Editing a nanobody against a Streptosporangiales anti-sigma factor antagonist

A helical threonine, set between a valine and a glycine, marked a largely nonpolar site on the target, an anti-sigma factor antagonist from Streptosporangiales. All structures and binding effects described here were inferred by computation, and none was observed in an experiment.

Target sequence: MLEESRTTLVVIDMSGVEFCDSTGMNVLLAALKRLRERDGTLELAAPRPAVRKILQVTGLDSVFTVHEAVPEKLLTSEPQ

Starting nanobody (VHH): EVQLVESGGGLVQAGGSLRLSCVASGITISGNLLAWYRQPPGNERDWVATILGDDAYYADSVKGRFTVSRDNAKNTLYLQMNSLEPEDTATYYCWDLGYAIWGQGTLVTVSS

Residues were numbered sequentially along each chain, without an antibody numbering scheme. In each round a script edited the parent, meaning the best nanobody so far. Edited residues always belonged to the nanobody.

Round 1 combined Gly53 to Ala in CDR2 with Gly98 to Asn in CDR3. The starting design had no reliable pose, so neither glycine had known contacts. Introduced into the parent, the edits produced a predicted gain in binding, and both were kept. Asn98 hydrogen-bonded to the target's Ser22, including its backbone, while Ala53 only grazed the target's Asn26. The new amide may have anchored CDR3, though neither edit was tried alone.

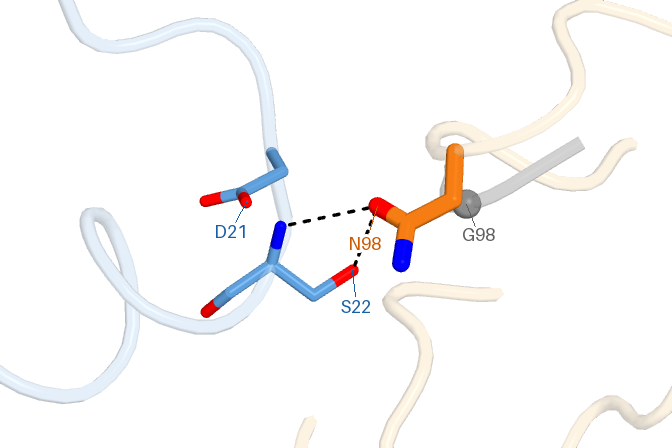
Gly98 to Asn near Asp21 and Ser22, with the old side chain in gray, the new one in orange and target residues in blue. Dashes in these pictures mark polar contacts in a single prediction; the text counts only contacts that most of the models share.

Round 2 paired Tyr57 to Phe in CDR2 with Trp95 to Tyr in CDR3. Tyr57 had rested on the target's Leu29, Leu60 and Val63, and Trp95 on its Thr58. The variant was predicted to be a much weaker binder than the parent. It had no dependable pose, and the loss of the hydroxyl could not be separated from that of the broad indole ring.

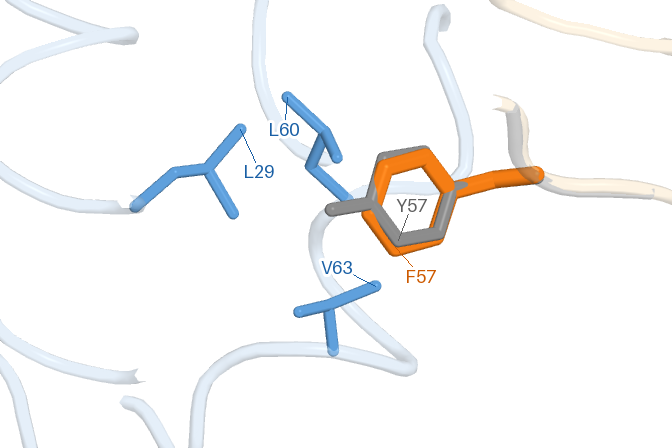
Tyr57 to Phe, laid onto the parent's pose, near target Leu29, Leu60 and Val63.

Round 3 changed Thr50 to Val in CDR2, where the threonine had hydrogen-bonded to the backbone of the target's Thr58. Predicted affinity stood far below the parent's, and the pose became uncertain. Valine has nearly the shape of threonine but no hydroxyl, which suggested that the hydrogen bond mattered.

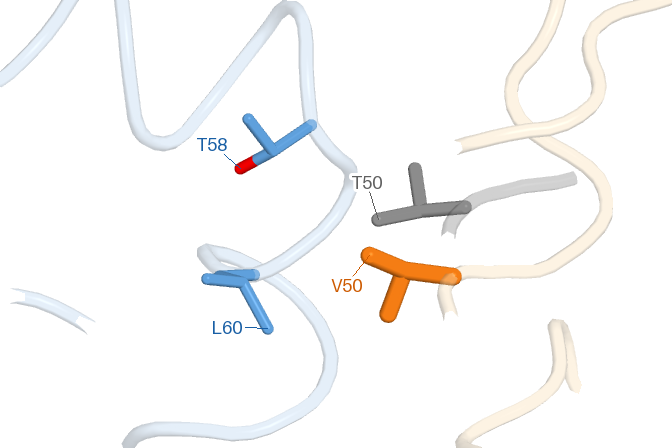
Thr50 to Val near target Thr58 and Leu60.

Round 4 took Asn98 to Tyr, replacing the CDR3 amide that had bonded to the target's Ser22. Scoring suggested much poorer binding, with no trustworthy pose. Tyrosine's hydroxyl sits at the far end of a large ring, probably out of position for the bonds that asparagine made.

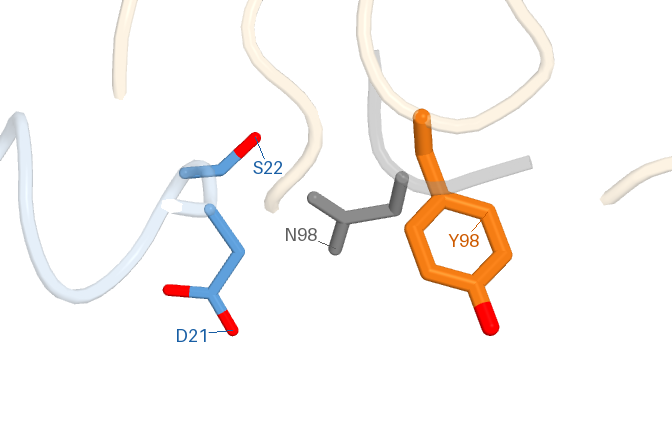
Asn98 to Tyr near target Asp21 and Ser22.

Round 5 joined Leu33 to Phe in CDR1 with Asp55 to Gly in CDR2. Leu33 had packed against the target's Thr58 and bonded through its own backbone to the target's Ser22, while Asp55 had formed a salt bridge with the target's Lys33. Against the parent, predicted binding was much weaker. No firm pose emerged. Crowding by the ring, loss of the salt bridge or a looser loop could each have contributed.

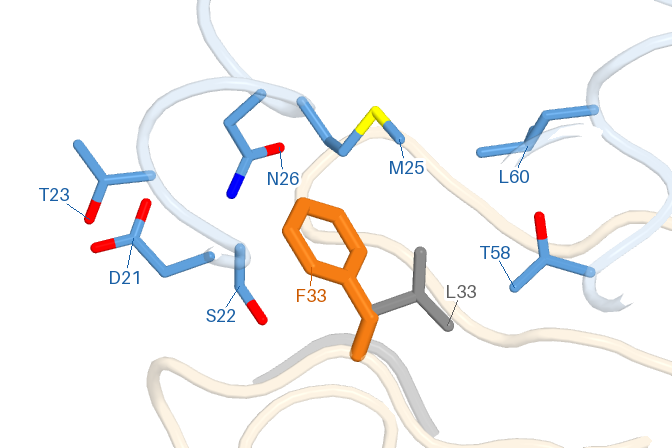
Leu33 to Phe, laid onto the parent's pose, near target Ser22, Met25, Thr58 and Leu60.

Round 6 changed Asp55 to Gln, putting a neutral amide in place of the partner of the target's Lys33. The edit produced a predicted loss in binding. Gln55 kept no consistent contact with the target, so the salt bridge had apparently been given up with nothing in return.

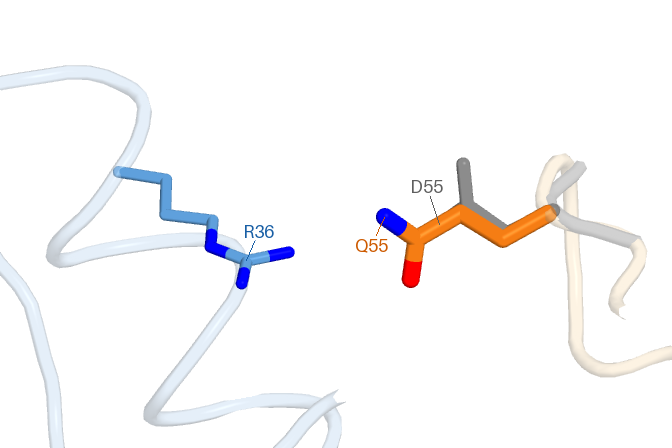
Asp55 to Gln near target Arg36, with the parent laid onto the new pose.

Round 7 tried Thr50 to Asp, at the residue bonded to the backbone of the target's Thr58. This variant was modelled as a weaker binder than the parent and had no reliable pose. A charged aspartate cannot donate a hydrogen bond as a hydroxyl can, and its charge was probably costly to bury.

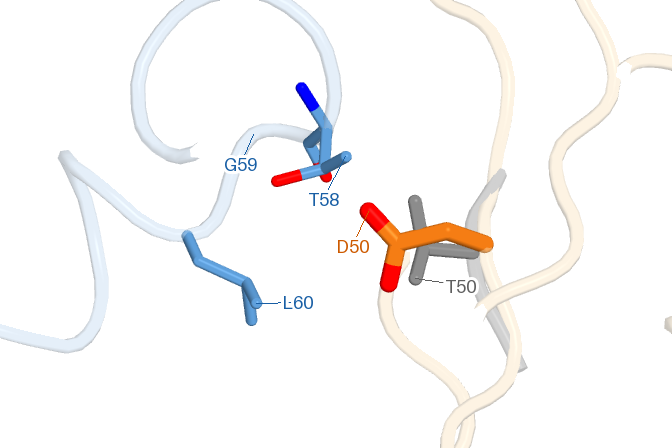
Thr50 to Asp, laid onto the parent's pose, near target Thr58, Gly59 and Leu60.

Round 8 changed Leu52 to His in CDR2. The leucine had lain against Met25, Asn26 and Leu29 on one target helix. Computed affinity fell far below the parent's, and the model lost its clear pose. A flat, polar ring was likely a poor match for a surface that had accommodated branched hydrocarbon.

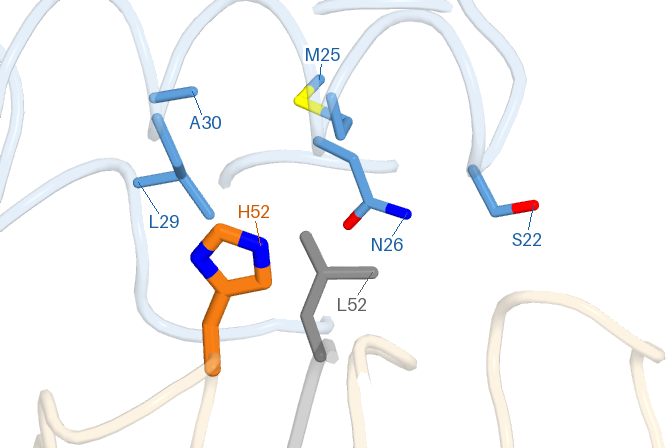
Leu52 to His near target Met25, Asn26 and Leu29.

Round 9 took Leu33 to Asp, at the CDR1 position touching the target's Ser22 and Thr58. Modelling suggested much poorer binding and gave no dependable pose. Aspartate could in principle have kept the backbone bond, so the likelier cause was a charge replacing nonpolar packing.

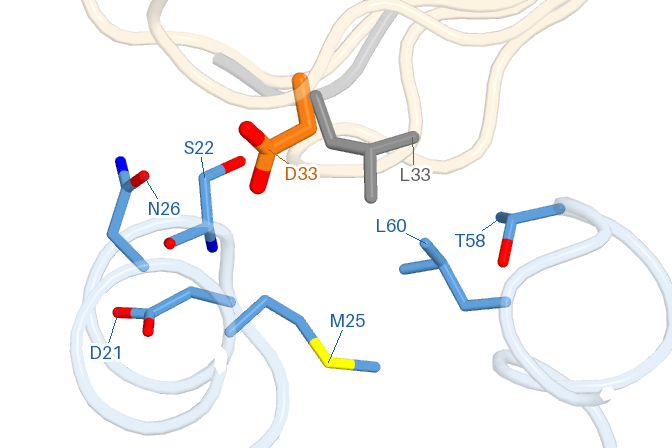
Leu33 to Asp, laid onto the parent's pose, near target Asp21, Ser22 and Thr58.

Round 10 combined Asn32 to Gly with Leu33 to Phe, both in CDR1. Asn32 had only brushed the target's Ser22, while Leu33 had bonded to it and leaned on the target's Thr58. Compared with the parent, the pair was predicted to be much weaker, and its pose was unresolved. Phe33 had now appeared in two large losses, which cast suspicion on its bulk, but it had a companion edit both times.

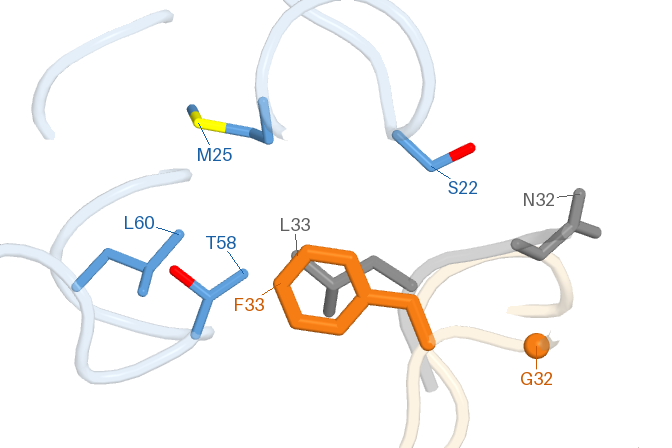
Leu33 to Phe and Asn32 to Gly near target Ser22, Met25, Thr58 and Leu60.

Round 11 changed Asn98 to His, at the hydrogen-bonding partner of the target's Ser22. In the parent, this produced a predicted loss in binding and left the pose in doubt. The loss was milder than with tyrosine. Histidine is closer to asparagine in size and polarity, but its ring presumably could not reproduce the amide's geometry.

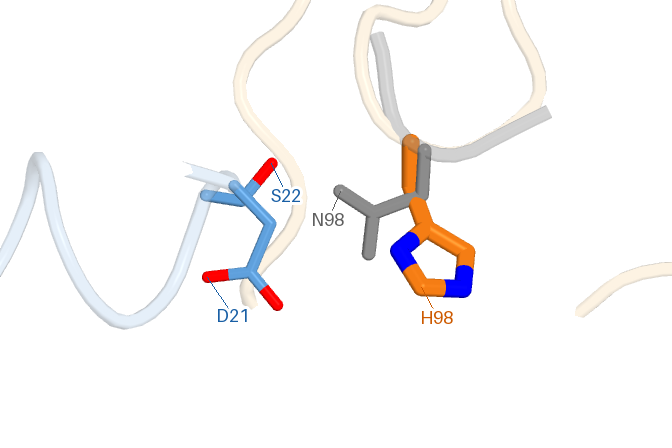
Asn98 to His near target Asp21 and Ser22.

Round 12 took Tyr57 to Ile, where the ring had covered the target's Leu29, Leu60 and Val63. The variant was predicted to be a stronger binder and became the parent. Ile57 stayed on the target's Leu60 and Val63, left its Leu29 and met its Gly59. A compact, branched side chain may have seated more closely on this nonpolar patch than an aromatic ring.

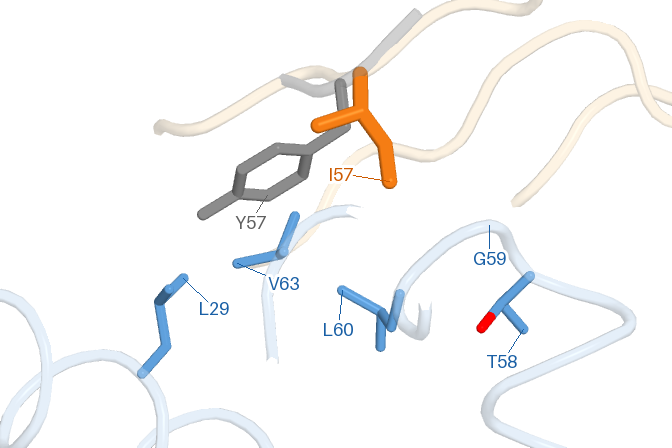
Tyr57 to Ile near target Leu29, Gly59, Leu60 and Val63.

Round 13 paired Leu52 to Tyr with Asn98 to Glu. Leu52 had packed against the target's Met25, Asn26 and Leu29, and Asn98 had bonded to its Ser22. Predicted affinity stood below that of the parent. Tyr52 touched the target's Leu29 and Leu60 but no longer its Met25 or Asn26. Glu98 lost the serine bonds and brought a negative charge close to the target's Asp21, and the nanobody's Asp55 slipped off the target's Leu29. Either altered packing or charge repulsion could have accounted for the loss.

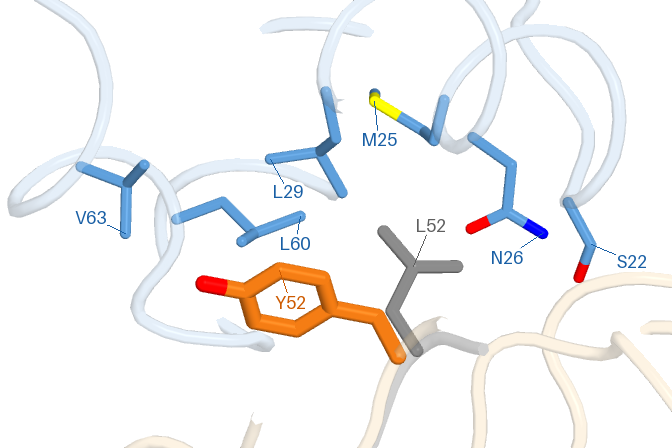
Leu52 to Tyr near target Met25, Asn26, Leu29 and Leu60.

Round 14 changed Leu33 to Pro, at the residue that bonded to the target's Ser22 and rested on its Thr58. The computation pointed to much poorer binding, with no settled pose. Proline lacks a backbone NH, constrains the loop and has less reach than leucine, so it may have disturbed both contacts.

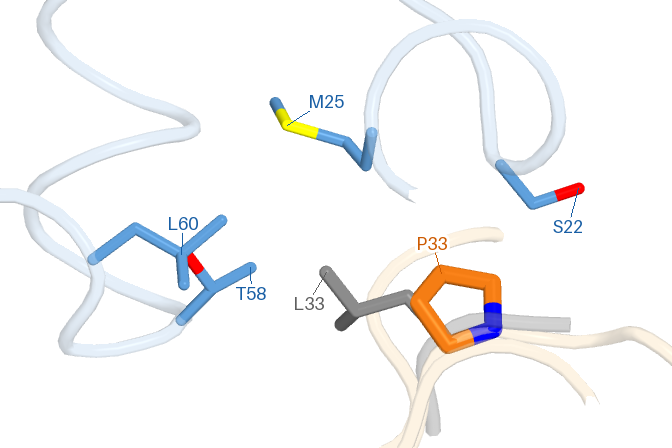
Leu33 to Pro near target Ser22, Met25, Thr58 and Leu60.

Round 15 tried Thr50 to Ile. In this parent, the threonine both packed against the target's Thr58 and bonded to its backbone. Relative to the parent, predicted binding was weaker. The nanobody adopted a different pose, with Ile50 on the target's Leu29 and Val63. As with valine and aspartate, the hydroxyl was gone, and the new packing apparently did not compensate.

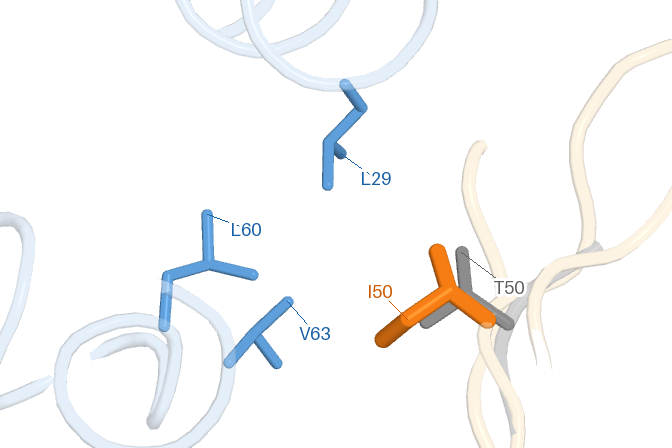
Thr50 to Ile near target Leu29, Leu60 and Val63, with the parent laid onto the new pose.

Round 16 took Leu33 to Asn, again at the contact with the target's Ser22 and Thr58. The edit produced a large predicted loss in binding, and no reliable pose was found. Asparagine is neutral, so charge alone seemed not to explain the earlier aspartate result. The position appeared to need leucine's shape and nonpolar surface.

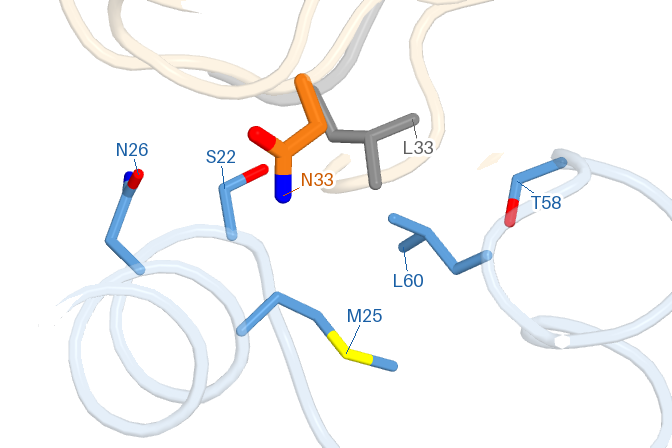
Leu33 to Asn, laid onto the parent's pose, near target Ser22, Met25 and Thr58.

Round 17 changed Asp55 to Leu. In this parent, the aspartate lay against the target's Leu29 and formed the salt bridge with its Lys33. The variant was modelled as a stronger binder and was kept. Leu55 packed against the target's Leu29 and Val63, while the nanobody's neighboring Asp54 took over the salt bridge. Unlike glutamine, leucine seemed to add useful nonpolar contact, and the design still had a partner for the lysine.

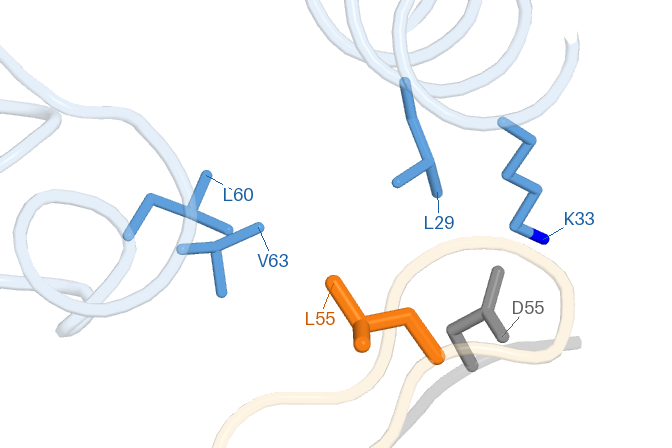
Asp55 to Leu near target Leu29, Lys33, Leu60 and Val63.

The best design overall came from round 17 and carried Gly53 to Ala, Asp55 to Leu, Tyr57 to Ile and Gly98 to Asn. It was predicted to bind far better than the start, although confidence in its modelled interface was only moderate.

Final nanobody: EVQLVESGGGLVQAGGSLRLSCVASGITISGNLLAWYRQPPGNERDWVATILADLAIYADSVKGRFTVSRDNAKNTLYLQMNSLEPEDTATYYCWDLNYAIWGQGTLVTVSS

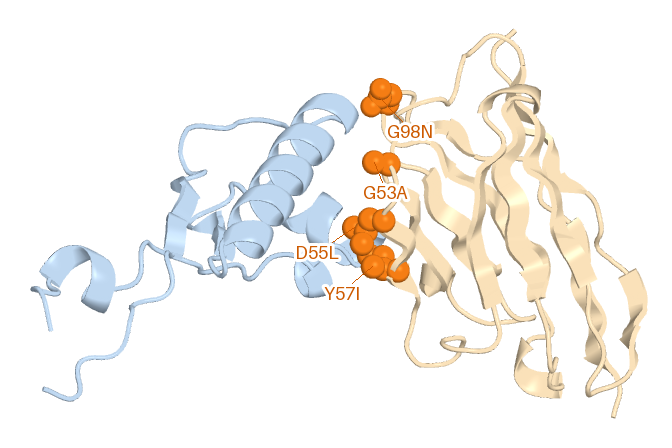
The whole final complex, with the target in pale blue, the nanobody in pale orange and side chains that differ from the start as orange spheres.

Several contacts in the final model came from positions that were never edited. In the nanobody's framework, Tyr37 and Trp47 packed against the target's stretch from Val57 to Gly59 and bonded to its backbone. The nanobody's Gly31 made a backbone hydrogen bond to the target's Asn26, and its Leu97 rested on the target's Asp21 and Ile54.

For this target, the predictions favored branched nonpolar side chains framed by small, well-placed polar groups. On the nanobody, that meant Leu33 against the target's Thr58, Leu52 along the helix bearing its Met25 and Leu29, and Leu55 and Ile57 over its Leu29, Leu60 and Val63 patch. They also favored the hydroxyl of Thr50 for the target's Thr58 backbone, the amide of Asn98 for its Ser22, and an acidic partner for its Lys33, supplied by Asp54. They disfavored polar residues or proline at nanobody position 33, loss of the hydroxyl at 50, histidine at 52, glutamine at 55 and rings at 98. On the weaker evidence of paired edits, they also argued against large aromatics at 33 and 52 and a negative charge beside the target's Asp21.